Student: The target is a bacterial nuclear transport factor 2 family protein.

Target sequence: MKVRIAVLVLALAWPAGLNAQEAADSAGITQAALDYIEGWYEGNADRMTRALHPDLVKRIVADRDGSSRIQGMTAEQLIAYTAGGGGSRTPAEKRRAEVKILDVFGNAASVRVDAAEWIDYLQIGKVDGEWKILNVLWEFRPEVKAKMMERQKQAED

Starting minibinder: DDEEENREELRKMFEVFKKILEKKLKDVSDEEKRRAVRRFERAFEEIMEELEDDDVDDEEAFFYLFLMMFRIVEEAHEEPKRRRRRRRR

The two are predicted to dock like this:
Amino acid sequence: MKVRIAVLVLALAWPAGLNAQEAADSAGITQAALDYIEGWYEGNADRMTRALHPDLVKRIVADRDGSSRIQGMTAEQLIAYTAGGGGSRTPAEKRRAEVKILDVFGNAASVRVDAAEWIDYLQIGKVDGEWKILNVLWEFRPEVKAKMMERQKQAED
Amino acid sequence: DDEEENREELRKMFEVFKKILEKKLKDVSDEEKRRAVRRFERAFEEIMEELEDDDVDDEEAFFYLFLMMFRIVEEAHEEPKRRRRRRRR
Repeated sequence: MKVRIAVLVLALAWPAGLNAQEAADSAGITQAALDYIEGWYEGNADRMTRALHPDLVKRIVADRDGSSRIQGMTAEQLIAYTAGGGGSRTPAEKRRAEVKILDVFGNAASVRVDAAEWIDYLQIGKVDGEWKILNVLWEFRPEVKAKMMERQKQAED
Repeated sequence: DDEEENREELRKMFEVFKKILEKKLKDVSDEEKRRAVRRFERAFEEIMEELEDDDVDDEEAFFYLFLMMFRIVEEAHEEPKRRRRRRRR
């Protein structure tokens, strides 16, 4: 008679070596990133406000006519875009909110968010015991970027 | 209906973009600011017409206006220098 052992596979998200404080920090970092990207899609200004440090700077490198520009926004502006439903225009079936902690060191964390139309690189800091997004560097997905740049050229012509 | 509601929401978002554009242009002349606003209003009218004709969807129109806001701000900061170069010919 053969004995068969059923193996239950548990999906574990915790990096090796995490202690209770590291798990709590990972949860806080993840929550800030989710409040940011889910708040964006929901049009939820309160959720976005909780995610951001008031001094946030969000920047993208934009190339035009052989040179680069830095386009930036503040926390206040990102909250206003969120309240205006900027992310809610993304169809629900296309929405992505995949959060990956890249590294944590003390009060600093580097996080990647895969959104529907772009990738965010977040720098999240622990400020007065709360994890808040301090910096965002982001980039459109190539196909989205190409489409938008072509649209802009046509509108100017 | 959903299409009319979406267009009205995009118009409200355009007003938000306009306020932000004006704030980003606080250090250019009132004349350059007015030119930038008029250009942005024309861009809005054009993309809304394309949206009504089903040539673009609501998401595309939003991102077009978002990127156009930045482009108009950048060029408004460049326009005084470009005009001075033309006058110095």

Tutor: Every structure, gain, loss and neutral effect here is a computational estimate, not a measurement.

Student: Could the binder substitution R39E weaken the interaction?

Tutor: Unlikely; it should stay similar. On helix 2, R39 only grazes target E156, and glutamate finds no lasting partner, so little seems at stake. The starting sequence remains the working design.

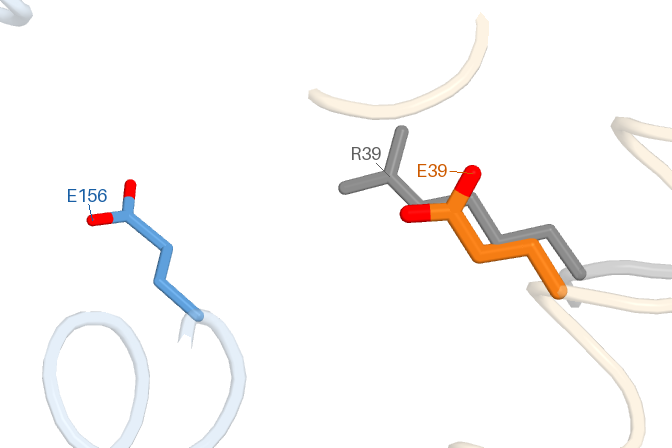
R39E beside target E156, with the old side chain gray, the new one orange and the target blue. The close-ups each come from a single predicted structure, whose polar contacts are dashed; the text counts only contacts that most of the models share.

Student: Explain what K23R does to binding.

Tutor: It impairs predicted binding, so K23 stays. Neither side chain holds a target contact from this helix 1 position. Binder E75 comes near the similarly charged target E156, but the cause of the loss is unclear.

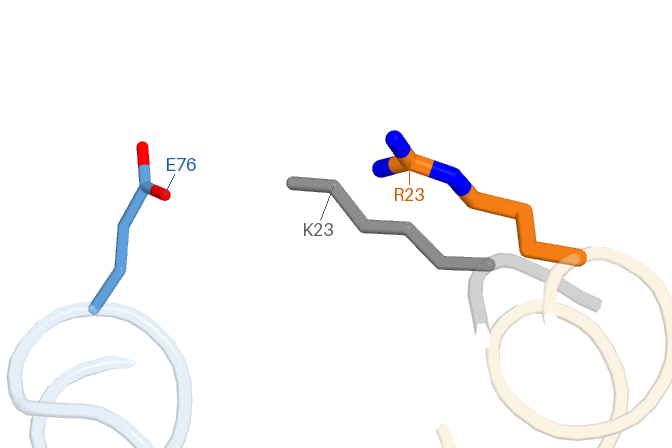
K23R with target E76.

Student: Is the I20V variant predicted to improve on the working design?

Tutor: Yes, greatly, and it becomes the working design. Both side chains rest against target Q77 and Y81 from helix 1. Valine is one carbon smaller and may fit more comfortably, though the unchanged contacts don't explain so large a gain.

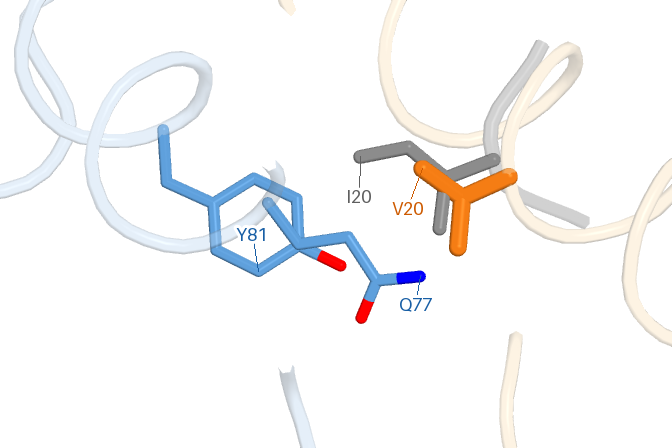
I20V with target Q77 and Y81.

Student: Evaluate E74P: better binder, worse or equivalent?

Tutor: A far worse binder, as modelled, so E74 stays. On helix 3, it forms salt bridges with target R64 and R69 and a hydrogen bond to target Q71. Proline loses them all, the binder shifts, and some helix 1 contacts disappear. Lacking a backbone amide hydrogen, proline may also disturb the helix.

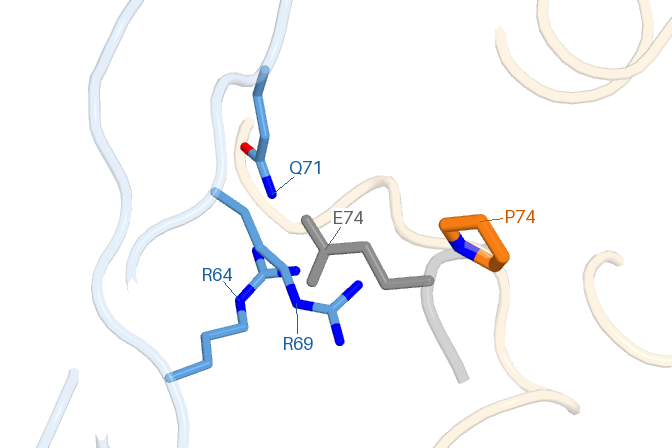
E74P with target R64, R69 and Q71.

Student: I'm deciding whether to order E78Q. Does it bind better or worse?

Tutor: Worse; predicted binding drops sharply, so E78 stays. Farther along helix 3, it also pairs with target R64 and R69. Glutamine holds neither, and binder E74 loses its hydrogen bond to target Q71. Since glutamine is similar in size but neutral, the charge probably matters.

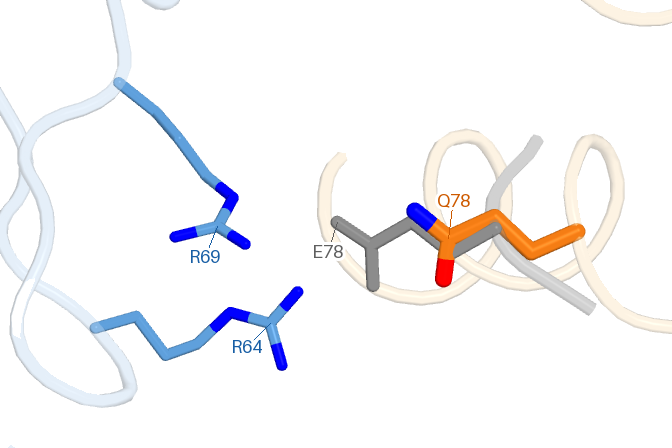
E78Q with target R64 and R69.

Student: Could E59Q+R71E weaken the interaction?

Tutor: Yes, it is expected to weaken it greatly, and neither helix 3 substitution is kept. Binder Q59 gains a hydrogen bond to target E117 but gives up the salt bridge to target K94. Binder E71 pairs with target R64, which binder E74 stops doing, and puts a negative charge beside target E156, where arginine rested before. Either substitution could be responsible.

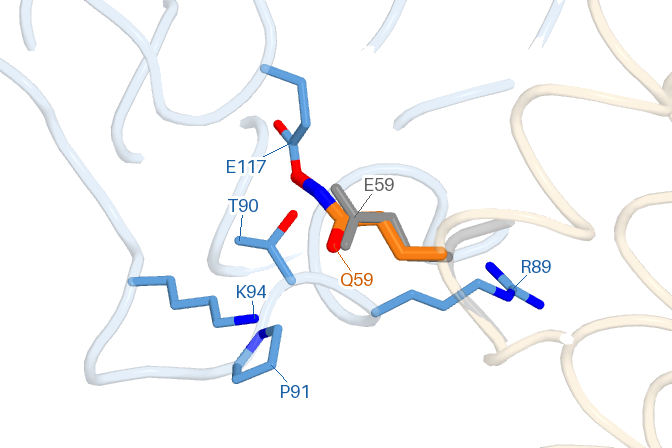
E59Q with target R89, T90, P91, K94 and E117.

Student: What does F62T do to binding?

Tutor: It impairs modelled binding, so F62 stays. Its ring reaches from helix 3 to target W40, G86 and R89, whereas threonine only brushes the last two. The small polar side chain probably leaves that space underfilled.

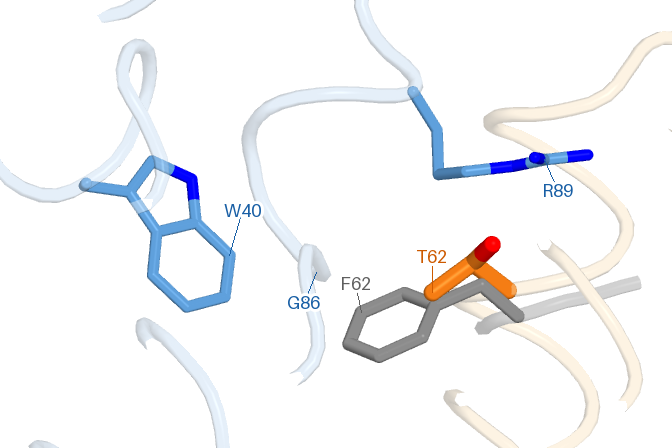
F62T with target W40, G86 and R89.

Student: Is L67Y predicted to be an improvement?

Tutor: No, a step backward, and it is dropped. On helix 3, leucine lies against target F140 and M148. Tyrosine keeps M148 but trades F140 for target M149 and Q152, while binder R71 loses its hydrogen bond to the Q152 backbone. The larger ring may crowd this spot.

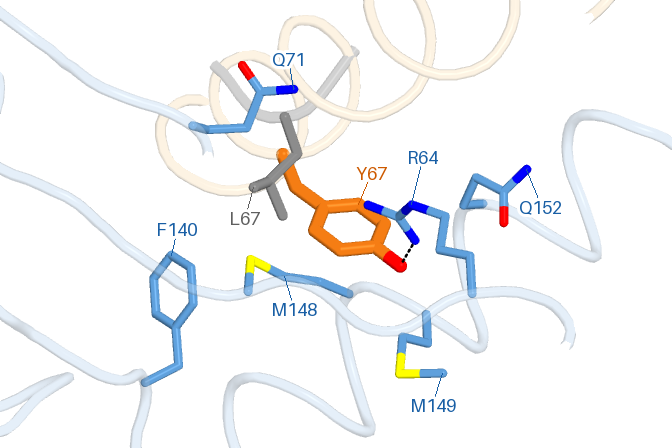
L67Y with target residues including F140, M148, M149 and Q152.

Student: How does E74Y rate: better, worse or equivalent?

Tutor: Far worse in the predictions, so E74 stays. Tyrosine still leans on target R69, but the salt bridges and hydrogen bond vanish, and binder E75 loses target R64 too. That both proline and tyrosine fare badly suggests the carboxylate itself is needed.

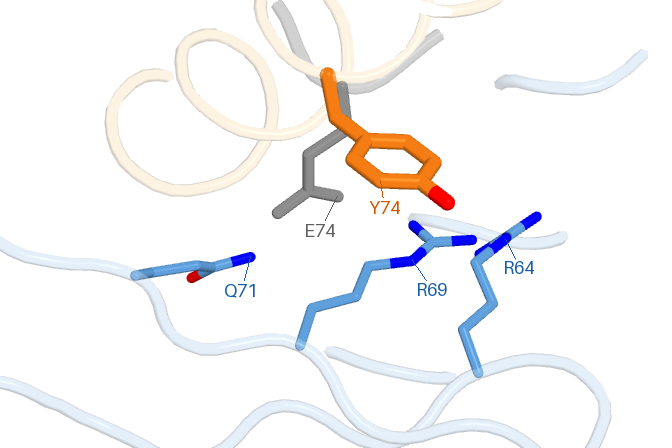
E74Y with target R64, R69 and Q71.

Student: Suppose I order E5K+F70N. Should it bind better or worse?

Tutor: Better; predicted binding improves, and both join the working design. Position 5, on helix 1, has no stable target contact either way. On helix 3, F70 touches target Q71 and G72, while the smaller, polar asparagine keeps only Q71. Helix 1 regroups around target R89: binder N6 gains a hydrogen bond to it, E9 swaps a backbone hydrogen bond for a salt bridge, and M13 moves there from target Y81 and G84. Neither substitution can be credited alone.

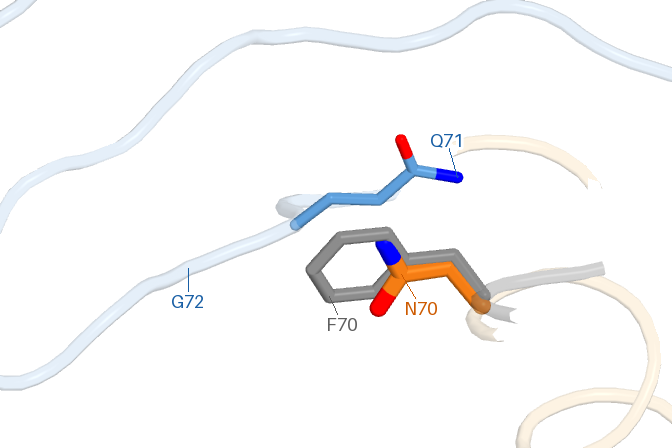
F70N with target Q71 and G72.

Student: Could D2E weaken the interaction?

Tutor: Unlikely; it should stay similar, and D2 remains. The swap preserves the charge at the start of helix 1, where neither residue steadily engages the target.

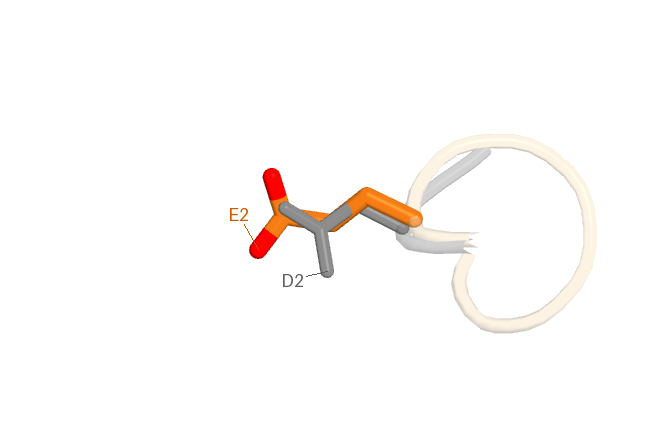
D2E, with no target residue near enough to draw.

Student: Explain the effect of F63P.

Tutor: It enhances predicted binding and enters the working design. Phenylalanine contacts target E117, W118, W138, F140 and M148; proline sits on a smaller nonpolar patch of target F140, V144 and M148. Binder K12 and K24 gain hydrogen bonds to the target backbone at A83 and G72, respectively, and binder M13 reaches target G86. Removing the ring may let the binder settle differently, and proline is perhaps tolerated because it comes early in helix 3.

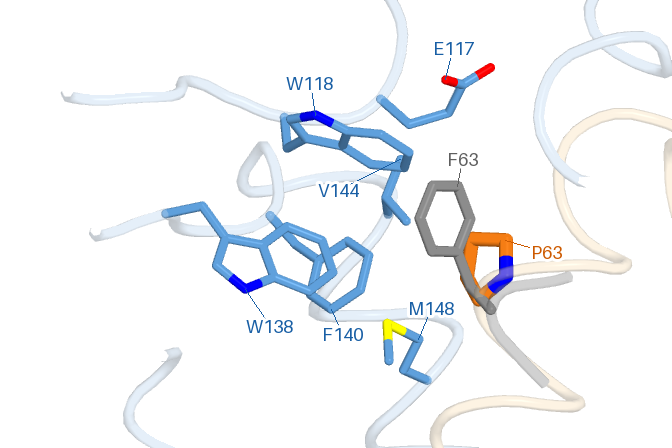
F63P with target E117, W118, W138, F140, V144 and M148.

Student: Is L67S expected to beat the working design?

Tutor: No, they are roughly equal, so L67 stays. Leucine now touches target M148, R151 and Q152. Serine replaces that packing with a hydrogen bond to Q152, which may compensate. Shrinking this residue seems easier than enlarging it, although the tyrosine variant comes from an earlier working design.

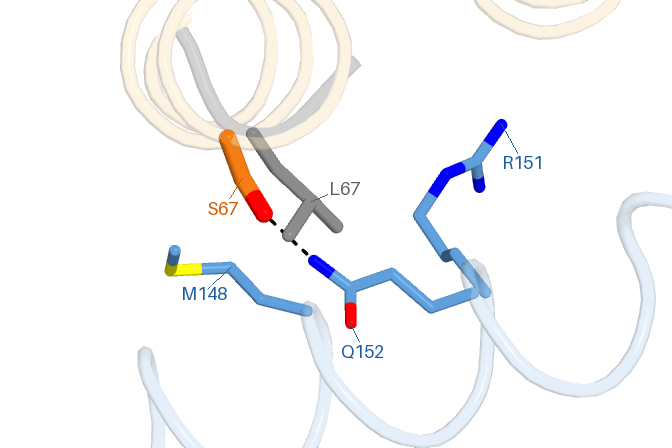
L67S with target M148, R151 and Q152.

Student: Evaluate F66W: better, worse or equivalent?

Tutor: Equivalent, as computed, so F66 stays. From helix 3 it already nestles against target I60, M73, W138 and F140. Tryptophan keeps these and adds target Y81 and Q71, hydrogen bonding to the latter. Extra contacts need not make a better design.

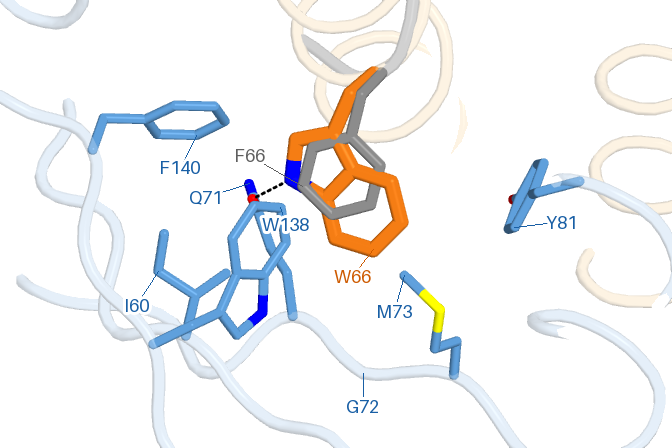
F66W with target residues including I60, Q71, M73, Y81, W138 and F140.

Student: I'm considering ordering R42K+E46F. Does it bind better or worse?

Tutor: Neither; predicted binding is about the same, and the pair is left out. Both original helix 2 residues lack a steady target partner, as does K42. F46 reaches target R151, Q154 and A155, but binder E50 loses its salt bridge to R151, and binder E60 switches to R151 from target K147. Gains and losses may cancel.

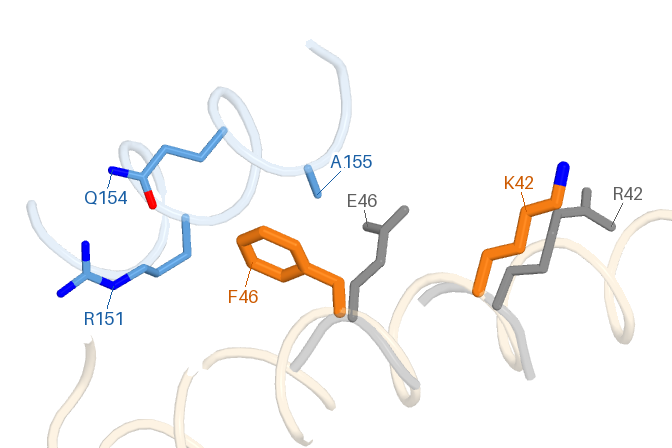
R42K+E46F with target R151, Q154 and A155.

Student: Could F17M weaken the interaction?

Tutor: Yes, it is predicted to, so F17 stays. Both residues meet target Y81 from helix 1, but flexible methionine may match that ring less well than another aromatic does. Binder K12, M13 and D57 also lose contacts with target A83, R89 and K147, respectively.

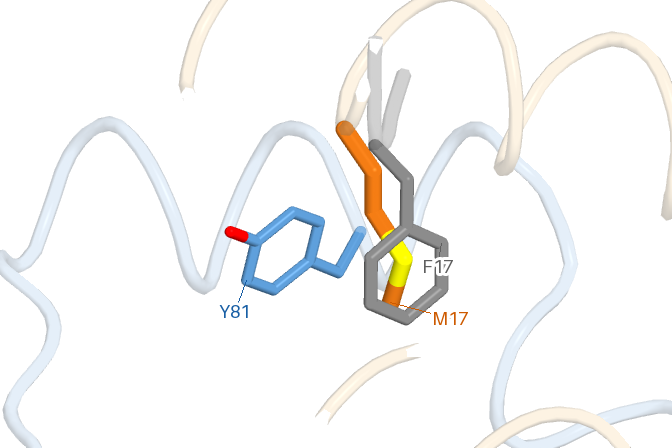
F17M with target Y81.

Student: What does D58P+F66W do to binding?

Tutor: It leaves predicted binding essentially unchanged, so neither is adopted. At the start of helix 3, P58 still touches target R89, with a backbone hydrogen bond replacing aspartate's salt bridge. Binder E9 also loses its bridge to that arginine. W66 again adds target Q71 and Y81, and since it is neutral alone, D58P probably has little net effect.

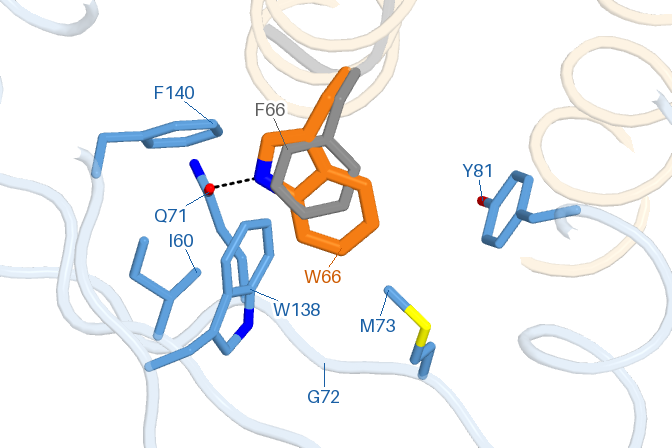
F66W in the D58P+F66W variant, with target residues including Q71, M73, Y81 and W138.

Student: Which design is best overall?

Tutor: The one carrying E5K+I20V+F63P+N70 in place of F70, that is, E5K+I20V+F63P+F70N. It is predicted to be far better than the start, with a confidently modelled interface.

Its sequence: DDEEKNREELRKMFEVFKKVLEKKLKDVSDEEKRRAVRRFERAFEEIMEELEDDDVDDEEAFPYLFLMMNRIVEEAHEEPKRRRRRRRR

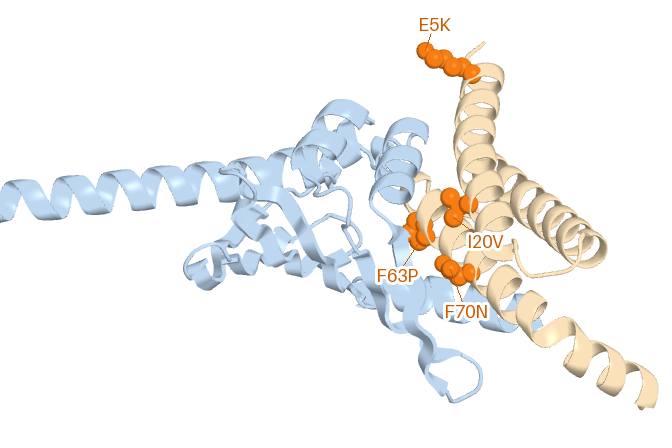
The final complex, with the target pale blue, the binder pale orange and the substituted side chains as orange spheres.

Student: What does this target want from a binder?

Tutor: The predictions favor a helix 3 with nonpolar packing flanked by acidic residues. The clearest preference is for glutamate at binder 74 and 78, near target R64 and R69, although E78's salt bridges no longer appear in the final model. At the other end, binder E59 pairs with target K94, but the case for keeping E59 and R71 rests on a double substitution.

In between, they favor an aromatic ring at binder 62 against target W40, and proline over phenylalanine at 63 against target F140, V144 and M148. Binder 66 accepts phenylalanine or tryptophan, and 67 leucine or serine. Binder N70 is supported only together with K5.

On helix 1, they favor aromatic F17 and compact V20 against target Y81, with polar partners around target R89. The helix 2 substitutions bring no predicted gain. The predictions argue against removing the charge at binder 74 or 78, giving up the rings at 17 or 62, and placing tyrosine at 67 or arginine at 23.